# Mutating a helical minibinder against aminoacylase-1

The starting design was a 72-residue helical minibinder set against aminoacylase-1 from Tephritidae, the true fruit flies.

Target sequence: MSSWKDNKEIEIFREYLRIPSVHPDIDYAPTVEFLKKQSNDLGLPIAVLHPGSVEKPTVVITWVGQQPELPTIMLNSHMDVVPVYPDKWTHPPFAAEIDEEGRIFARGSQDMKCVGMQYLAAIRALRKNGVTLKRTVHVTFLPGSYERHKN

Starting binder: DFKRQFFFAALILLFGATGDEEVEKAAEELMKAFEEGDEEEAEEAFEELKKLAKENGIDPEIVELLYGLLFD

Backbone model:
């Protein structure tokens, strides 16, 4: 009946993309507020953490699985545009990286901000259809890299 | 494209929580078929995903609904 293009998910996605998120000076407060709304809408818990500094929050939205003792799955994304290495969930994820038309990337592109909303959209659709998961899933939204990568 | 990325994100959620290697392989075949524009391969991979969904306790109609959204 209605098109996916007119769907709320597309509008939510566009709203997220419009929040200023390009380095060097990112104010994450509007993004955190936006994610709190999404968490509330989904009915899922959210945590806002500051592991590095108070100006760089990390947001985690969690969907607790039916067997929470099993290892969790981390679906990582960013609130800014930063490369990330997201291949841990099982073993090689979809290793496709295509041209610039229709493409799916695991990392290293502006799409890492986009993928976070796609994870939430998928979660929303699955929950609407009565799906439950065995393992707990954490969707993370990391702040700008910047770089200090000293670990 | 948002719709394709949404579809594969939903597959990751549905099947990644099960850890099923055959699902990962079928999803990769579907992705490759899209890249090549091979509709027959895409449909074959999709049908395999539906079978695997059922084997993993996932309603295959959910997989079909998600797939249909790609062609909306």
């Amino acid at each position: 009946m209605s098109s996916w293009k007119d769907n709320k998910e597309i509008e939510i996605f566009r709203e997220y993309l419009r929040i200023p998120s390009v380095h060097p000076d990112i104010d994450y407060a509007p993004t955190v507020e936006f994610l709190k709304k999404q968490s509330n809408d989904l009915g899922l818990p959210i945590a806002v953490l500051h592991p590095g500094s108070v100006e760089k929050p990390t947001v985690v939205i969690t969907w607790v699985g039916q067997q929470p003792e099993l290892p969790t799955i981390m679906l990582n994304s960013h609130m800014d545009v930063v490369p990330v290495y997201p291949d841990k969930w099982t073993h090689p994820p979809f290793a496709a990286e295509i041209d610039e038309e229709g493409r799916i990337f695991a990392r290293g592109s502006q799409d890492m901000k986009c993928v976070g909303m796609q994870y939430l959209a998928a979660i929303r659709a699955l929950r609407k259809n009565g799906v439950t998961l065995k393992r707990t899933v954490h969707v993370t939204f990391l702040p700008g890299s910047y770089e200090r990568h000293k670990n | 494209d948002f719709k394709r990325q949404f579809f594969f994100a939903a597959l990751i959620l549905l099947f990644g929580a099960t850890g099923d290697e055959e699902v990962e392989k079928a999803a990769e075949e579907l992705m490759k078929a899209f890249e090549e524009g091979d509709e027959e391969e895409a449909e074959e991979a999709f049908e395999e995903l539906k079978k695997l969904a059922k084997e993993n306790g996932i309603d295959p109609e959910i997989v079909e609904l998600l797939y249909g959204l790609l062609f909306d």

Helix 1 supplied most of the interface. Binder F2, K3 and F6 gathered around target W4, Q5 hydrogen-bonded to target Q118, and A9 lay against target Y119. Binder L13 reached into a hydrophobic pocket formed by target L75, A122, I123, L126 and V137. From helix 4, I62 met target N129 and V131, while L69 touched target W4.

All structures and binding changes here came from computational modelling, and none was measured. Each design was compared with the parent sequence, meaning the best one up to that point.

## Design 1: A9→L

A9→L was expected to reduce affinity. The alanine in helix 1 had rested against target Y119, and with leucine the binder could not be placed reliably. A methyl group probably fitted where a longer side chain had too little room.

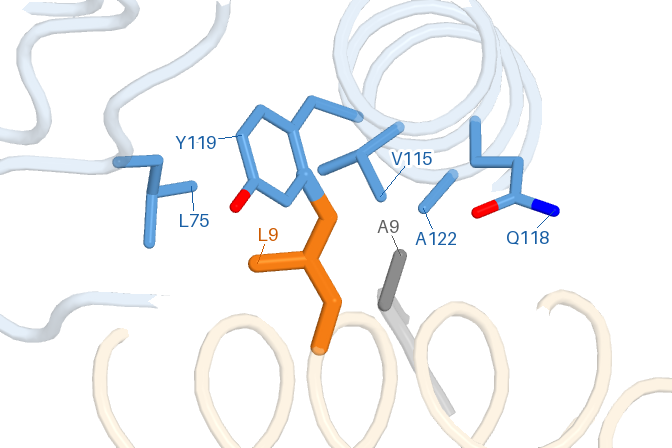
A9→L near target Q118, Y119 and A122, with the old side chain in gray, the new one in orange and target residues in blue. Each close-up shows one of several predicted models, with close polar atoms joined by dashes; a bond that most other predictions lack is treated as absent in the text.

## Design 2: A10→L + E24→N + M31→I

This design was a poorer predicted binder, with no dependable pose. Binder A10 had grazed target A122 and L126, while E24 and M31 in helix 2 had only brushed target F94. Leucine may have crowded the face of helix 1, but the three mutations could not be separated.

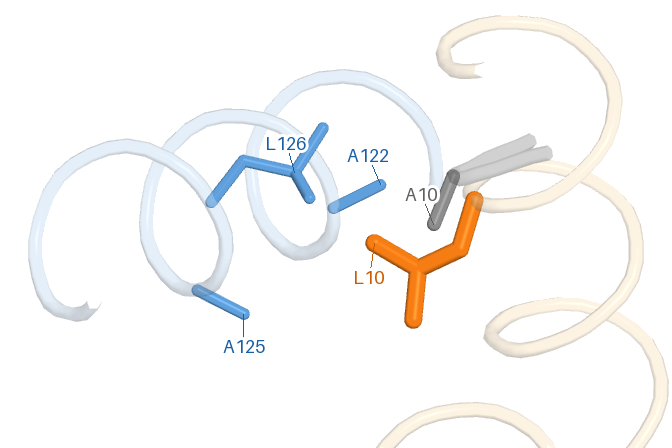
A10→L beside target A122, A125 and L126.

## Design 3: R4→Q

R4→Q was predicted to be tolerated, leaving affinity about the same. Neither side chain made lasting contact with the target, so the positive charge on this part of helix 1 seemed to matter little. The parent sequence was kept.

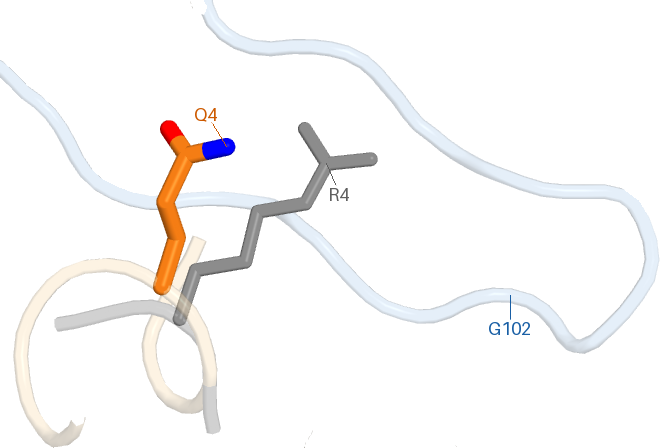
R4→Q with target G102.

## Design 4: A9→W + L13→W + A17→R

Predicted affinity was lower, and the binding mode became uncertain. All three mutations added bulk to helix 1: against target Y119, inside the hydrophobic pocket, and where A17 had skimmed target I73, K134 and R135. Overfilling was a plausible cause.

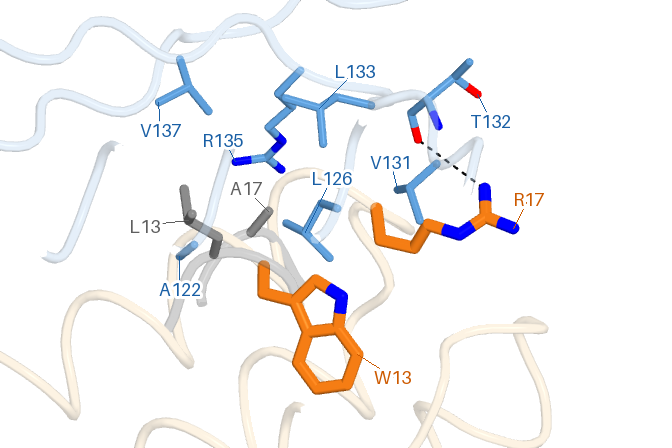
L13→W and A17→R among target A122, L126, L133, R135 and V137.

## Design 5: A9→V + A10→P + A17→R

This combination was computed to be unfavorable and gave no trustworthy pose. Valine added bulk beside target Y119, proline removed a backbone hydrogen-bond donor from the middle of helix 1, and arginine brought positive charge near target K134 and R135. Any of these could have been responsible.

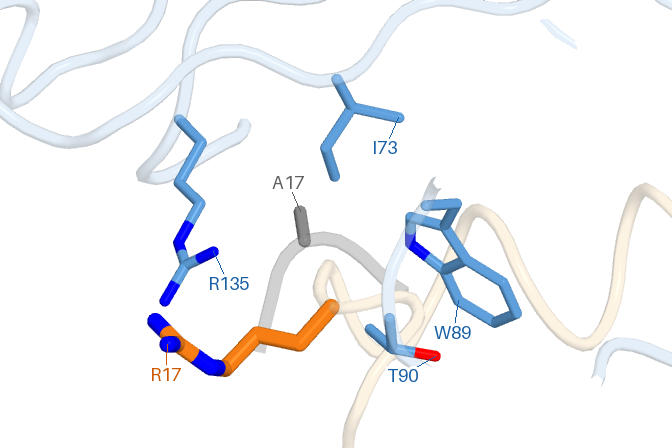
A17→R near target I73 and R135, with the variant laid onto the earlier design's pose.

## Design 6: I62→L

I62→L was predicted to be damaging. The helix 4 isoleucine had lain against target N129 and V131, whereas the leucine variant could not be positioned with confidence. Since the two residues are isomers, side-chain shape probably mattered more than size.

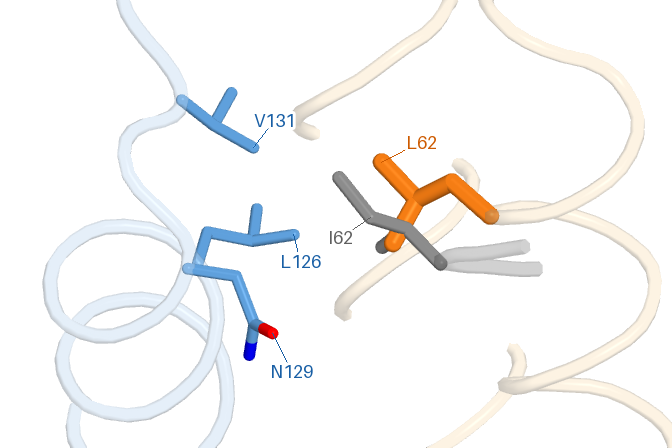
I62→L next to target L126, N129 and V131.

## Design 7: F6→V

F6→V was expected to enhance affinity greatly. The phenylalanine had touched target W4, A121, A122 and A125. Valine kept all but A125 and added Q118, while binder L65 came into contact with target N129. The smaller side chain may have let the binder settle more closely against the target helix. This design became the parent sequence.

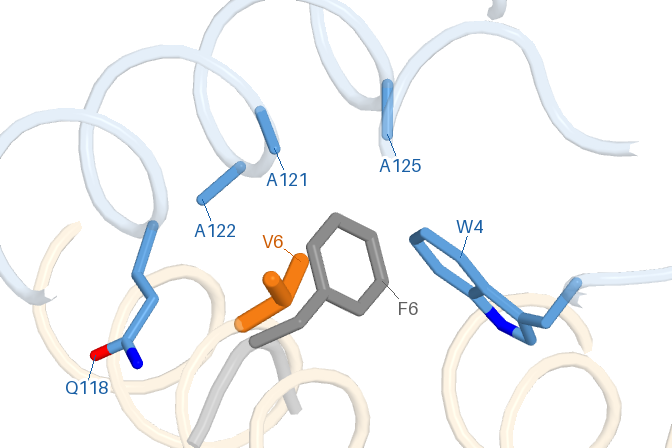
F6→V among target W4, Q118, A121, A122 and A125.

## Design 8: Q5→D + L14→I + L66→V

These mutations produced a better predicted binder and were carried forward. In the parent sequence, Q5 had touched target Q118 without the starting design's hydrogen bond. Aspartate formed one, its carboxylate being a good acceptor for a glutamine amide. Binder I14 kept the contact with target L126, while V66 in helix 4 drew back from it.

Elsewhere, binder A9 gained target Q118 and A17 gained target I73, as F2 lost target Q118 and A10 lost target L126. The hydrogen bond may have helped, but no mutation was tested alone.

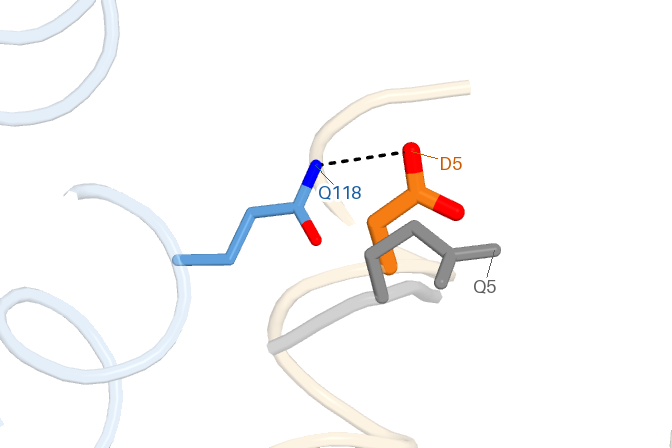
Q5→D facing target Q118, with the old binder laid onto the new pose.

## Design 9: L65→N

Predicted affinity was far lower with L65→N. The helix 4 leucine had leaned on target N129, and asparagine hydrogen-bonded to it instead. However, the binder shifted, separating A9 from target Q118 and A17 from target I73. The new bond apparently could not make up for the lost nonpolar packing.

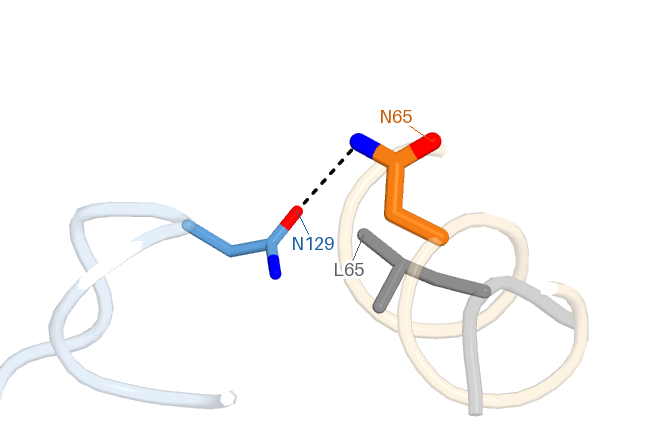
L65→N opposite target N129.

## Design 10: I12→M + A17→S + T18→F

This set was expected to reduce affinity. Binder I12 had touched target P93 and F94, and A17 had touched target I73 and R135. Their replacements held none of these contacts, although F18 found target I73 and A96. The binder also moved, pulling L13 off target A122 and I123. Looser packing in the pocket probably outweighed the new aromatic contacts.

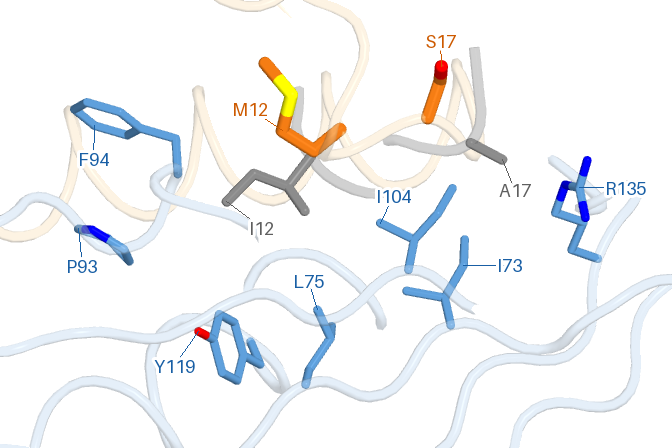
I12→M and A17→S with target I73, P93, F94 and R135.

## Design 11: A17→S + T18→F + E55→K

This design was a poorer predicted binder. S17 made a hydrogen bond with target R135 involving the backbone, but lost alanine's contact with target I73. F18 reached target K134, and position 55 in helix 3 stayed clear of the interface. The pose changed and binder A9 left target Q118, suggesting that gains at the loop came at a cost further along helix 1.

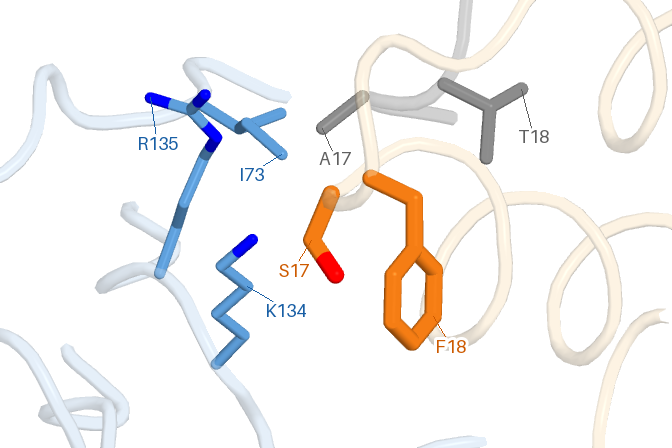
A17→S and T18→F near target I73, K134 and R135.

## Design 12: E24→M + L69→A + D72→Q

The combination was computed to be highly unfavorable, and no reliable pose emerged. Binder E24 had contacted target F94 and L69 had contacted target A125, while the terminal D72 had no regular partner. Shortening L69 may have removed support from helix 4, though its effect was not isolated.

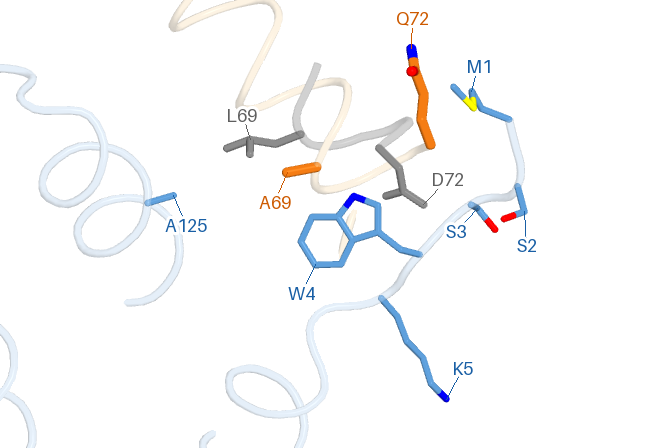
L69→A and D72→Q with target S2, W4 and A125.

## Design 13: L65→N + L70→V + D72→Q

These mutations were predicted to be severely damaging. Binder N65 now hardly reached target N129. V70 moved against target W4 and Q72 brushed target M1 and S2, but binder A9 and A17 again lost target Q118 and I73. Because L65→N alone had caused a large predicted loss, it was the likeliest cause.

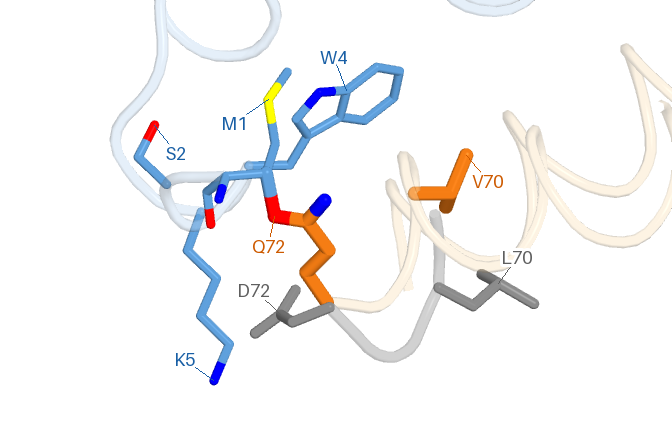
D72→Q and L70→V beside target M1, S2 and W4.

## Design 14: V6→H + L13→G + L65→A

Predicted affinity fell sharply, and the binder's placement was unresolved. Histidine put a polar ring where V6 had met target A121 and A122. Glycine removed the side chain that filled the pocket, and alanine shortened the one resting on target N129. Losing several nonpolar supports at once probably explained the result.

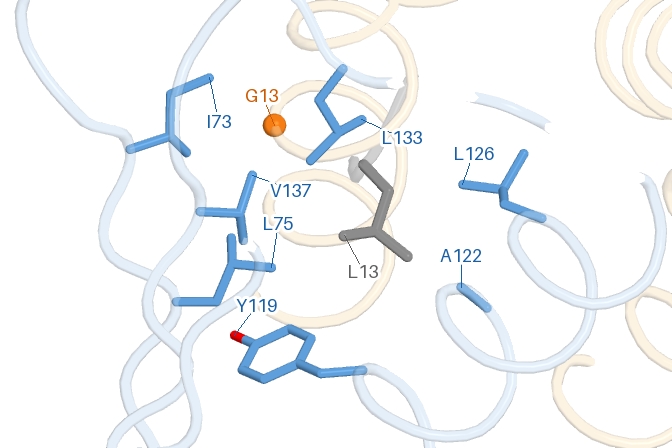
L13→G among target L75, A122, L126, L133 and V137.

## Design 15: L13→I + I14→L + I62→V

This design was expected to enhance affinity and became the parent sequence. Binder I13 kept target L75, I123, L126 and L133, exchanging A122 and V137 for the aromatic W63 and Y119. The restored L14 only grazed target V131 and L133, whereas I14 had touched target L126. V62 retained target V131.

As the binder shifted, A17 traded its packing against target I73 and R135 for contact with L133 and a backbone-to-backbone hydrogen bond with R135. Isoleucine's shape may have allowed this seating, but credit belonged to the set as a whole.

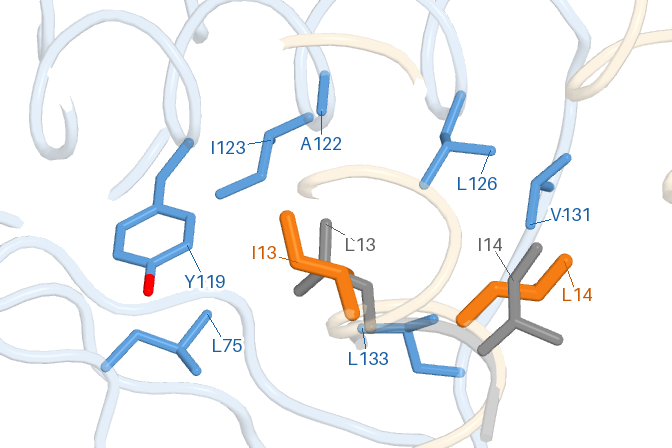
L13→I and I14→L among target L75, Y119, I123, L126, V131 and L133.

## Design 16: D5→N + A17→S + M31→H

The result was a much poorer predicted binder. N5 still touched target Q118 but lacked aspartate's hydrogen bond. S17 bonded to target R135 while losing L133, and position 31 remained outside the interface. Binder A9 and I13 also lost target Q118 and Y119, respectively, so a weaker hold on that target helix was a possible explanation.

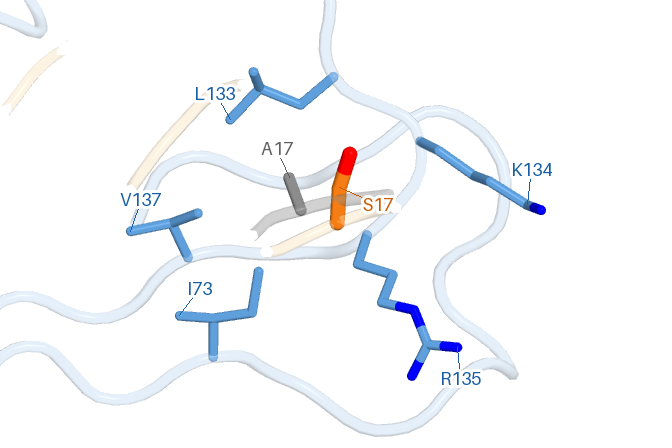
A17→S near target L133, K134 and R135.

## Design 17: A17→S + T18→F + D72→Q

This trio was computed to be unfavorable. S17 preserved alanine's interactions with target L133 and R135 and added a hydrogen bond to the backbone of target K134. F18 also rested on K134, while Q72 gave up only a faint touch with target S2. The contacts did not explain the outcome.

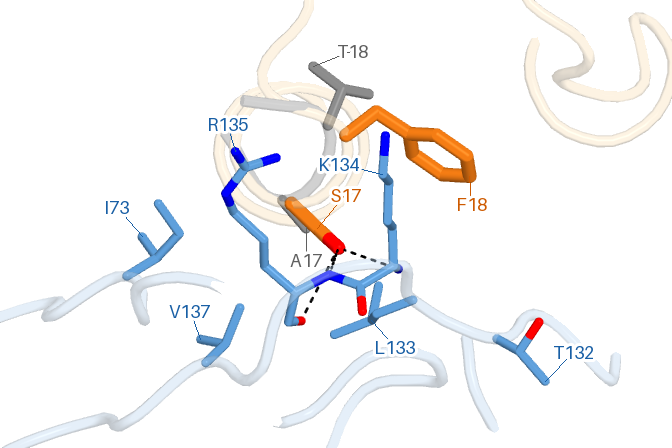
A17→S and T18→F beside target L133, K134 and R135.

## Design 18: A17→S + K54→R + V66→L

Predicted affinity was much lower. S17 kept target L133 but lost the backbone bond to target R135, and position 54 stayed away from the target. L66 pressed on target L126, and binder V6 and L69 gained target W4. However, binder A9 and I13 lost target Q118 and Y119, suggesting that the extra packing disturbed a more useful fit.

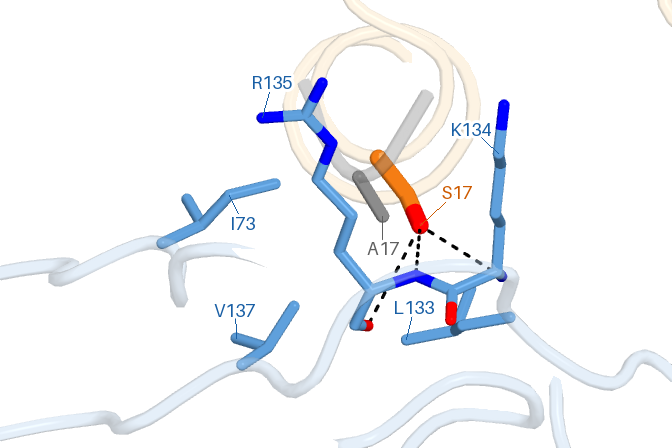
A17→S with target I73, L133, K134 and R135.

## The resulting binder

Design 15 was the best overall. It was a far better predicted binder than the start, and its interface was modelled with confidence. It carried Q5→D, F6→V, L13→I, I62→V and L66→V.

Final binder: DFKRDVFFAALIILFGATGDEEVEKAAEELMKAFEEGDEEEAEEAFEELKKLAKENGIDPEVVELVYGLLFD

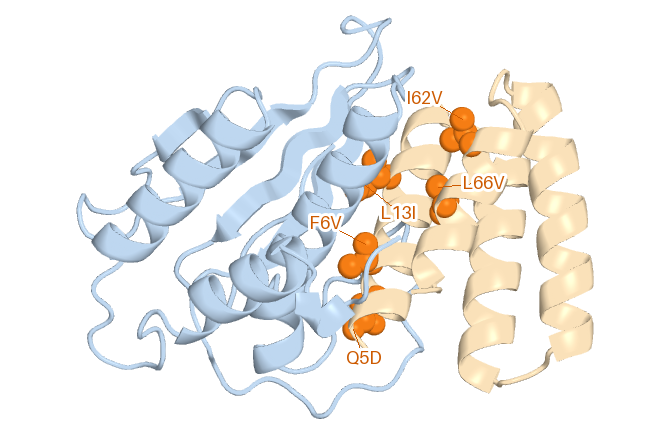
The final complex, with the target in pale blue, the binder in pale orange and side chains that differ from the start as orange spheres.

## What this target wants from a binder

The predictions favored a closely fitting, mostly nonpolar face on helix 1. Binder F2 covered target W4, E9, I10 and F13, with K3 also resting on W4. Position 6 preferred compact valine against target A121 and A122, the clearest gain from a single mutation. Position 9 did best as alanine beside target Q118 and Y119, and position 13 suited a branched aliphatic residue in the pocket around target L75, I123 and L126.

The favored hydrogen bonds joined binder D5 to target Q118 and the backbone of binder A17 to that of target R135. On helix 4, the predictions supported leucine at 65 against target N129 and a β-branched residue at 62 against target V131.

They argued against enlarging A9, leucine at 62 and asparagine at 65. Designs with tryptophan or glycine at 13, or serine or arginine at 17, also fared poorly, though those mutations always came with others. Extra contacts or hydrogen bonds seldom raised predicted affinity when they came with a loss of packing along helix 1.